The target is a SiaC family regulatory phosphoprotein domain-containing protein from Bacteroidota.

Target sequence: MGTAYEIRINCNEQEKKVEDVLGLSSDDSSMGWSLTIEENSPQFSDALSIFFDLISNNLPKLNSVGIKTEMITFWYLYEYEQECNMEFWPEITKKIGDLGVILCISCWEK

Starting minibinder sequence: MSDEEELRKMLADIAKTERMIADLEKAMEESGSATSKQHAKLAQLRHNLRMQKRQYEEAVARAAQ

A model of the two together, with the target as the first chain:
């Protein structure tokens, strides 16, 4: 895995319930529930919007099984070889902020 | 769950996350390099630890009032 977007829900006992609510099996269960969209995916450029829709459409059900927005993090995991520019447009940054979810960026050299 | 039981559980969760970070750092050091998965996991564990410690400090403050 190189560059990717990832959403994580930091949960211990609720992972199965999260899978049932979201209709998606966890990609990596080592720290709860996760979904990874890698750089080579055709969905990569839309990843943050996909994550937003996934959470916002299911938030009441997630809350009912004990998931609060503080347990949810959006990640941009970036592996670099050279200078690059990252752009996050106001529409998506406002949505993430209004949802109350942290966007984390982690960068490392290849 | 009482306040004391909640605080003990929070400390146990913090200790578990600290152990996971230490184990991962040791694995990365022993291999002489880090994979992309290890970089991502370490960043995510460190974030989780920071949030856990903040939540614990807030819980301690609430219990002291």
């Amino acid at each position: 895995m190189g560059t990717a977007y990832e959403i994580r829900i930091n949960c211990n006992e609720q992972e199965k319930k999260v899978e049932d609510v979201l209709g998606l099996s966890s990609d990596d269960s080592s720290m709860g529930w996760s979904l990874t969209i890698e750089e080579n995916s055709p969905q990569f450029s839309d990843a943050l919007s996909i994550f937003f829709d996934l959470i916002s459409n299911n938030l009441p059900k997630l809350n009912s099984v004990g998931i609060k927005t503080e347990m949810i993090t959006f990640w941009y995991l970036y592996e670099y070889e050279q200078e690059c520019n990252m752009e996050f447009w106001p529409e998506i940054t406002k949505k993430i902020g209004d949802l109350g979810v942290i966007l984390c960026i982690s960068c490392w050299e290849k | 769950m009482s306040d004391e039981e909640e605080l003990r559980k929070m400390l146990a969760d913090i200790a578990k996350t600290e152990r996971m970070i230490a184990d991962l750092e040791k694995a990365m050091e022993e291999s002489g390099s880090a994979t992309s998965k290890q970089h991502a996991k370490l960043a995510q564990l460190r974030h989780n630890l920071r949030m856990q410690k903040r939540q614990y400090e807030e819980a301690v403050a609430r219990a002291a009032q």

All structures and binding outcomes here are computational estimates, and none has been measured.

The mutant carrying D13Y and M51F has higher predicted affinity than the starting binder. On binder helix 1, D13 has no lasting contact, whereas Y13 lies against target N12 and E13 and hydrogen-bonds to the latter. Removing an acid near that glutamate plausibly helps too. On helix 2, position 51 trades target I102 for E70 and M71. Binder K9 and K41 gain salt bridges to target E13 and D28, and binder S36 gains a hydrogen bond to target W108, although binder H47 loses some packing. The credit can't be divided from this comparison, and both mutations enter the parent sequence.

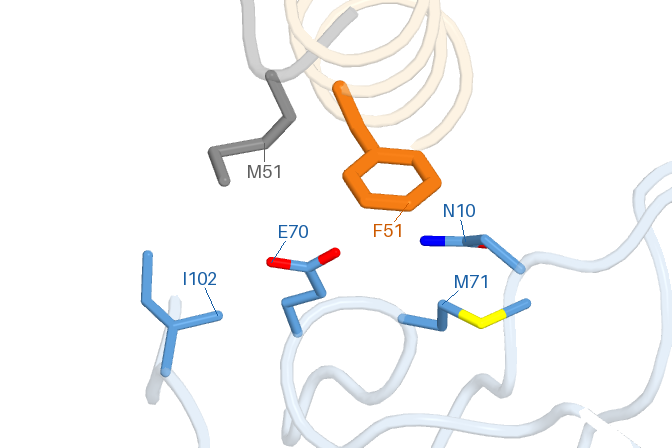
M51F beside target N10, E70, M71 and I102, with the old side chain gray, the new one orange and target residues blue. Throughout, dashed lines are the polar contacts of just the one model drawn; the description keeps to bonds found in a majority of the models.

For this binder, K41E is predicted to hinder binding. The helix 2 lysine forms a salt bridge with target D28, hydrogen-bonds to S30 and rests against M31, and glutamate keeps none of that. Although K41 also sits near the positive target R8, pairing with D28 seems to matter more than relieving that repulsion. K41 stays.

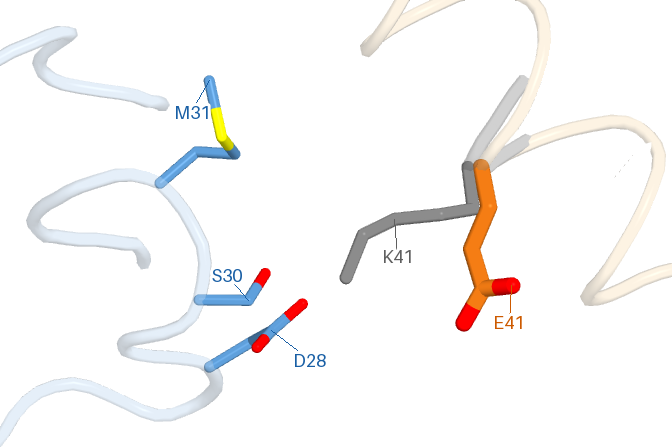
K41E with target D28, S30 and M31.

Think of Y13H plus Q55R as a large downgrade to predicted binding. In the parent sequence, Y13 engages target N12 and E13, while Q55 on helix 2 only grazes target E70. The mutant can't be placed reliably on the target, so there are no new contacts to read. Histidine may be too short to stand in for tyrosine, but the arginine could also be responsible. Neither is kept.

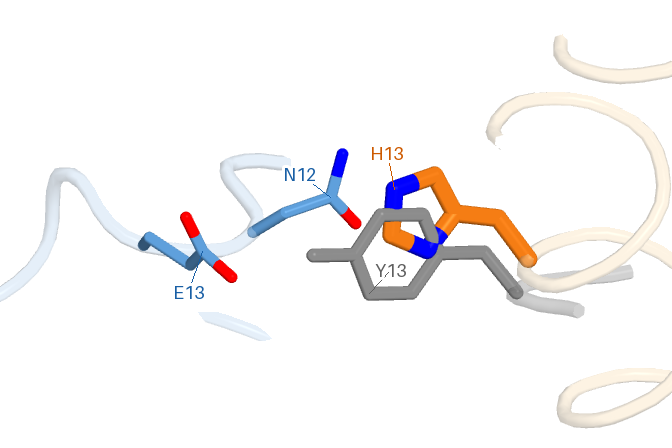
Y13H with target N12 and E13.

If the binder is given A43L and F51N, it is expected to bind the target far worse. The small A43 on helix 2 sits against target W75, and F51 covers target E70 and M71. No trustworthy bound arrangement emerges for the mutant. My guess is that leucine crowds the tryptophan, that polar asparagine makes a poor partner for the methionine, or both. The parent sequence stands.

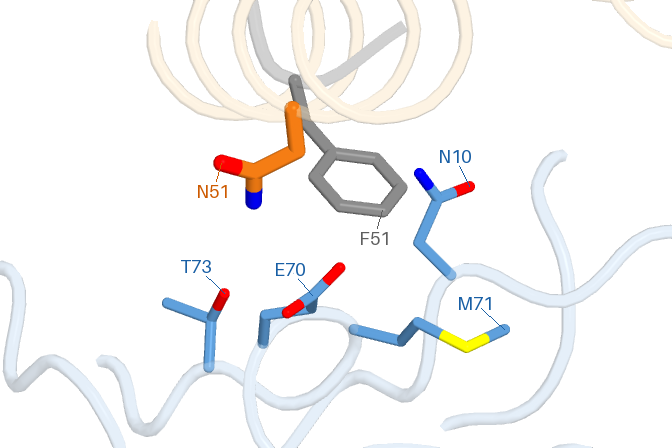
F51N near target N10, E70, M71 and T73.

The way I see it, Y13R with M20N is a large loss for modelled binding. Arginine might look like a natural partner for target E13, but it touches only N12, giving up the tyrosine's packing and hydrogen bond with the glutamate. Also on helix 1, N20 loses the faint contact that M20 has with target S30. The salt bridges from binder K9 and K41 disappear as well, so the damage appears to spread beyond the mutated sites. Both mutations are dropped.

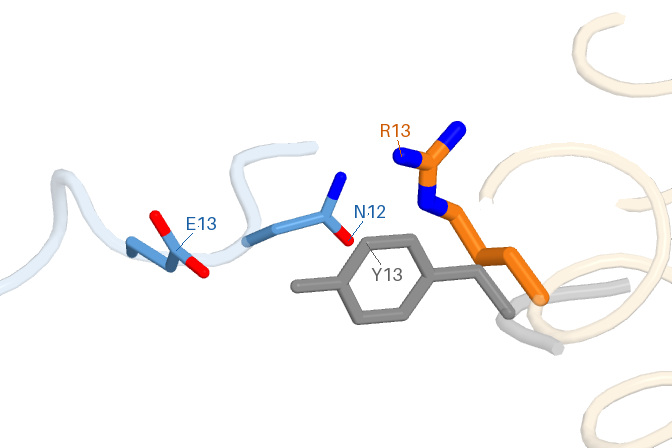
Y13R beside target N12 and E13.

The A43R, F51L mutant has far lower predicted affinity than the parent sequence. It alters the binder side chains facing target W75 and target E70 and M71, and its position on the target is too uncertain to show new contacts. Leucine keeps position 51 nonpolar, yet the result resembles the one with asparagine. Both mutants enlarge A43, which suggests there is little room beside the tryptophan, though both also remove the ring at 51. A43 and F51 stay in place.

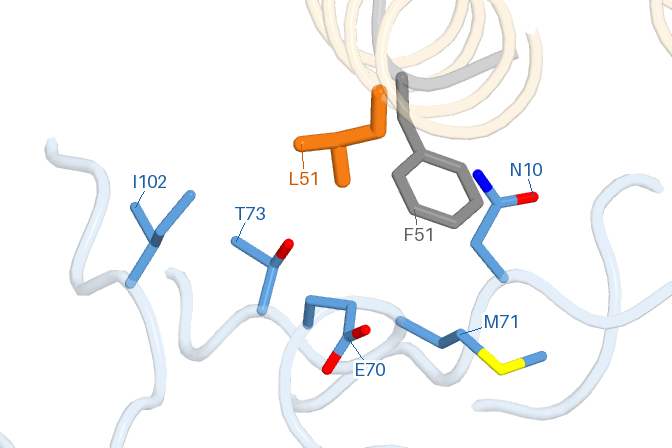
F51L near target N10, E70, M71, T73 and I102.

For this binder, Y13R plus N48S is computed to hinder binding. Again R13 keeps target N12 and misses E13. On helix 2, N48 rests against target N10 and M31, which the shorter serine hardly reaches. Binder F51 picks up target N10, but binder S36 loses its hydrogen bond to the backbone of target M1. Thinner packing at either mutated site could explain the decline, and neither change is retained.

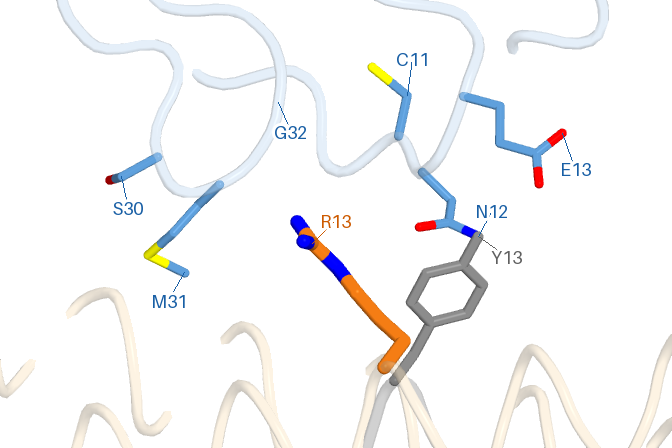
Y13R with target C11, N12, E13, S30, M31 and G32.

Think of A43H with H47T as a severe downgrade to predicted binding. These positions lie a turn apart on helix 2, and both touch target W75 in the parent sequence. H47 also meets target I102 and hydrogen-bonds to T73. The mutant has no dependable bound structure, but I suspect that adding bulk at 43 while removing a ring at 47 spoils the fit around the tryptophan. A43 and H47 remain.

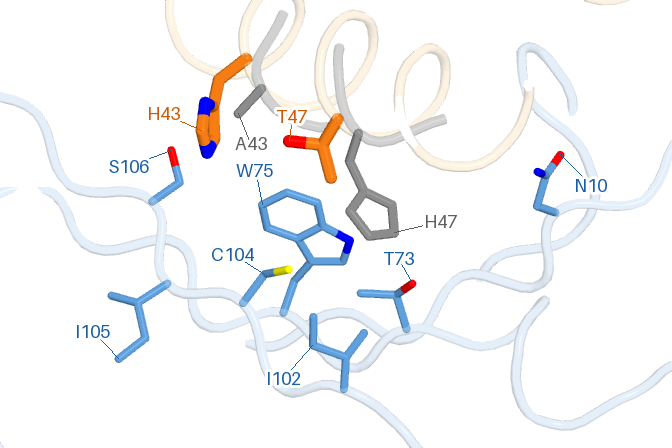
H47T and A43H among target residues including T73, W75, I102 and C104.

If the binder is given N48F, it is expected to bind the target better. Phenylalanine meets the same target residues as asparagine, N10 and M31, but offers a broad nonpolar face, and aromatic rings generally sit well against methionine. Nearby, binder Q44 gains contact with target M31, and binder Q52 gains a hydrogen bond to target N12. As a lone mutation, N48F earns the credit, probably through better packing, and it joins the parent sequence.

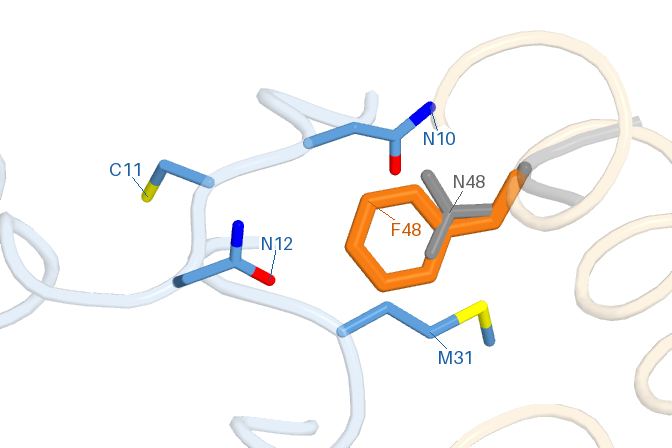
N48F with target N10, C11, N12 and M31.

The way I see it, F51M with R54M is close to a non-event for predicted binding. M51 only brushes target E70, where the ring lies against both E70 and M71. Position 54, also on helix 2, makes no persistent contact in either form. The contacts don't explain why the lost packing costs so little, but F51 looks replaceable in this background. The parent sequence keeps F51 and R54.

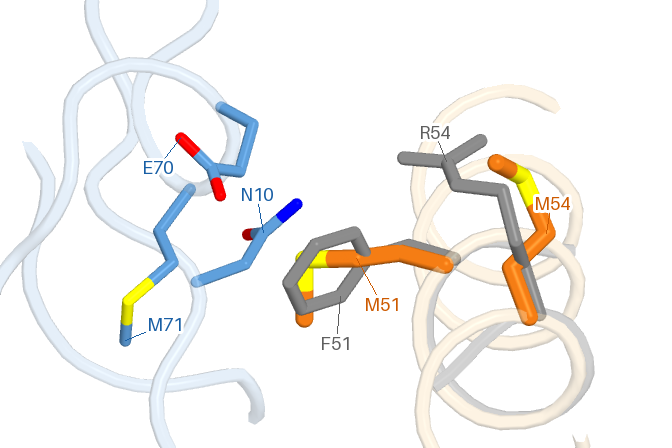
F51M and R54M with target N10, E70 and M71.

The mutant with L24V and Q55K has higher predicted affinity than the parent sequence. At binder position 55, a hydrogen bond to target E70 becomes a salt bridge, giving that acid a partner of opposite charge. Position 24 on helix 1 has no regular contact as either leucine or valine. The salt bridge is the more obvious explanation, though an effect of V24 within the binder can't be excluded. Both are carried forward.

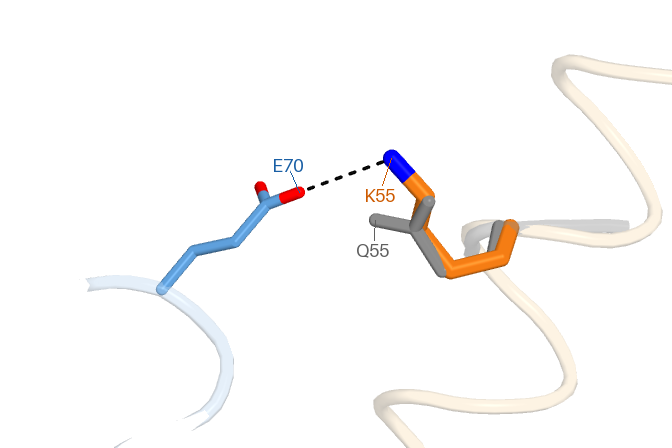
Q55K beside target E70.

For this binder, Y13R plus H47Q is predicted to hinder binding greatly. It replaces the ring that meets target N12 and E13 along with the ring that meets target T73, W75 and I102, and no convincing binding mode results. Glutamine can form hydrogen bonds, but may not reproduce histidine's packing. Since the other Y13R mutants also fare poorly, I can't say how much H47Q contributes. Both are discarded.

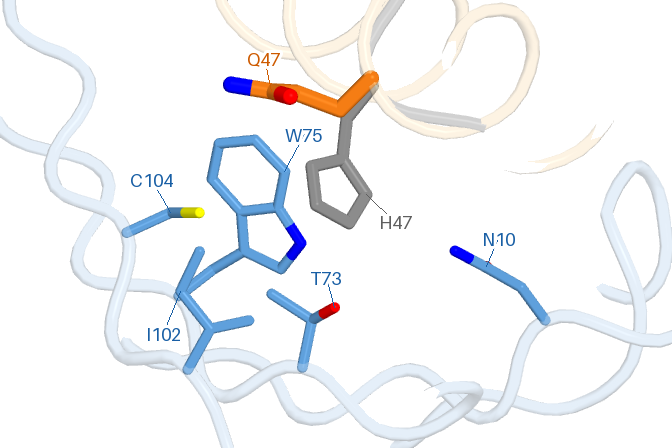
H47Q laid onto the earlier design's pose, with target N10, T73, W75, I102 and C104.

Think of Y13E with K37I as a major downgrade to modelled binding. The new binder glutamate has no stable contact and may be repelled by the target's own E13. On helix 2, isoleucine at 37 still touches target M1, as lysine does, which makes position 13 the likelier culprit. Binder Q44 and Q52 also let go of target M31 and N12, respectively. The parent sequence is unchanged.

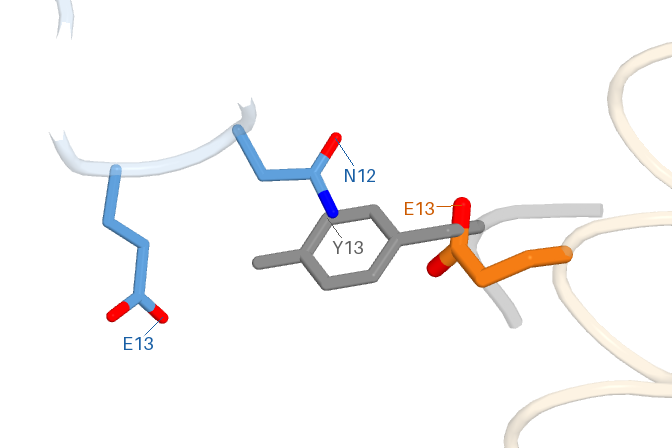
Binder mutation Y13E with target N12 and E13.

If the binder is given H39M and K41H, it is expected to bind the target much worse. On helix 2, M39 loses the histidine's contact with target W108, while H41 loses target D28, S30 and M31. Histidine is shorter than lysine and mostly uncharged, so it is probably a poor partner for D28. The binder also shifts on the target, and the hydrogen bonds from its S36 to target M1 and its Q52 to target N12 are lost. Either mutation could contribute, and neither is kept.

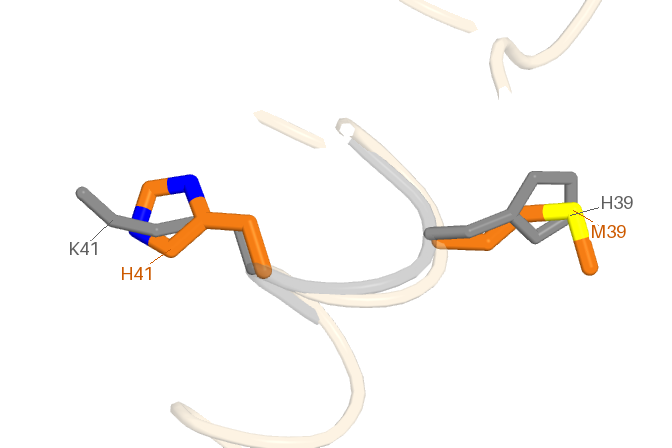
K41H and H39M with the old binder laid onto the new pose, and no target residue near enough to draw.

The way I see it, Y13D is a large loss for computed binding. This return to the starting residue isolates position 13. Aspartate touches and hydrogen-bonds to target N12, but makes no contact with target E13, and binder Q52 loses its bond to N12. Tyrosine therefore matters in its own right, presumably because it offers the glutamate a ring and a hydrogen bond donor where aspartate offers a like charge. Y13 stays.

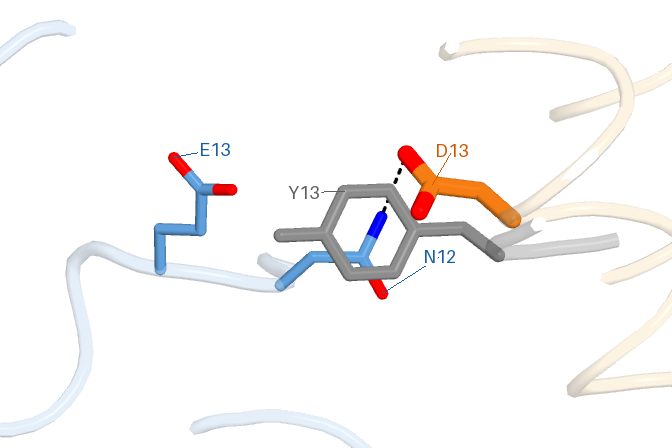
Y13D beside target N12 and E13.

The S36F, K41R mutant has higher predicted affinity than the parent sequence. S36 on helix 2 hydrogen-bonds to target E79, W108 and the M1 backbone. Phenylalanine gives up those bonds and nestles among target M1, G2, T3, A4, L77, E79 and W108. R41 preserves the salt bridge to target D28 but not the contacts with S30 and M31. Elsewhere, binder H47 now leans on target T73 without a hydrogen bond, and binder Q52 loses its bond to target N12. Burying the new ring plausibly outweighs these losses, although neither mutation is tested alone. Both are kept.

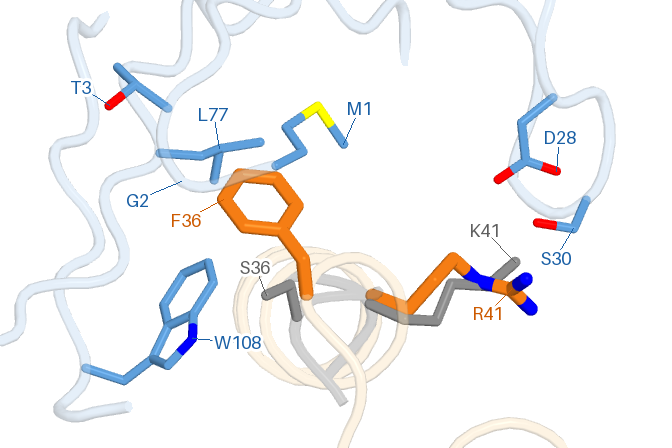
S36F and K41R with target M1, G2, T3, D28, S30, L77 and W108.

That mutant is the best design overall, with a confidently modelled interface and far better predicted binding than the start. It carries D13Y, L24V, S36F, K41R, N48F, M51F and Q55K.

Final sequence: MSDEEELRKMLAYIAKTERMIADVEKAMEESGSATFKQHARLAQLRHFLRFQKRKYEEAVARAAQ

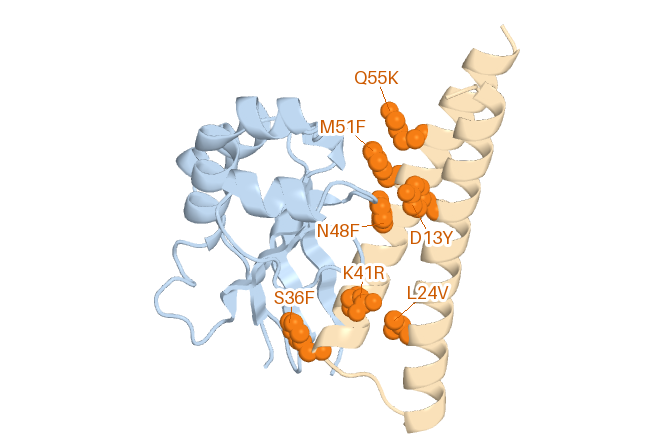
The whole final complex, with the target pale blue, the binder pale orange and side chains that differ from the start as orange spheres.

Against this target, the predictions favor aromatic packing supported by positive charges facing the target's acids. The firmest evidence is for binder Y13 against target N12 and E13, and binder F48 against target N10 and M31. A phenylalanine at 36, between the target's N-terminus and W108, also looks favorable, while the ring at 51 seems less critical. Basic side chains suit binder positions 9, 41 and 55, opposite target E13, D28 and E70, respectively.

Around target W75 and W108, the favored designs keep a small alanine at binder position 43 and histidines at 39 and 47, though those preferences rest on paired mutations. The predictions argue against acids at binder positions 13 and 41 and, less directly, against arginine or histidine at 13, histidine at 41, extra bulk at 43 and a shorter side chain at 48.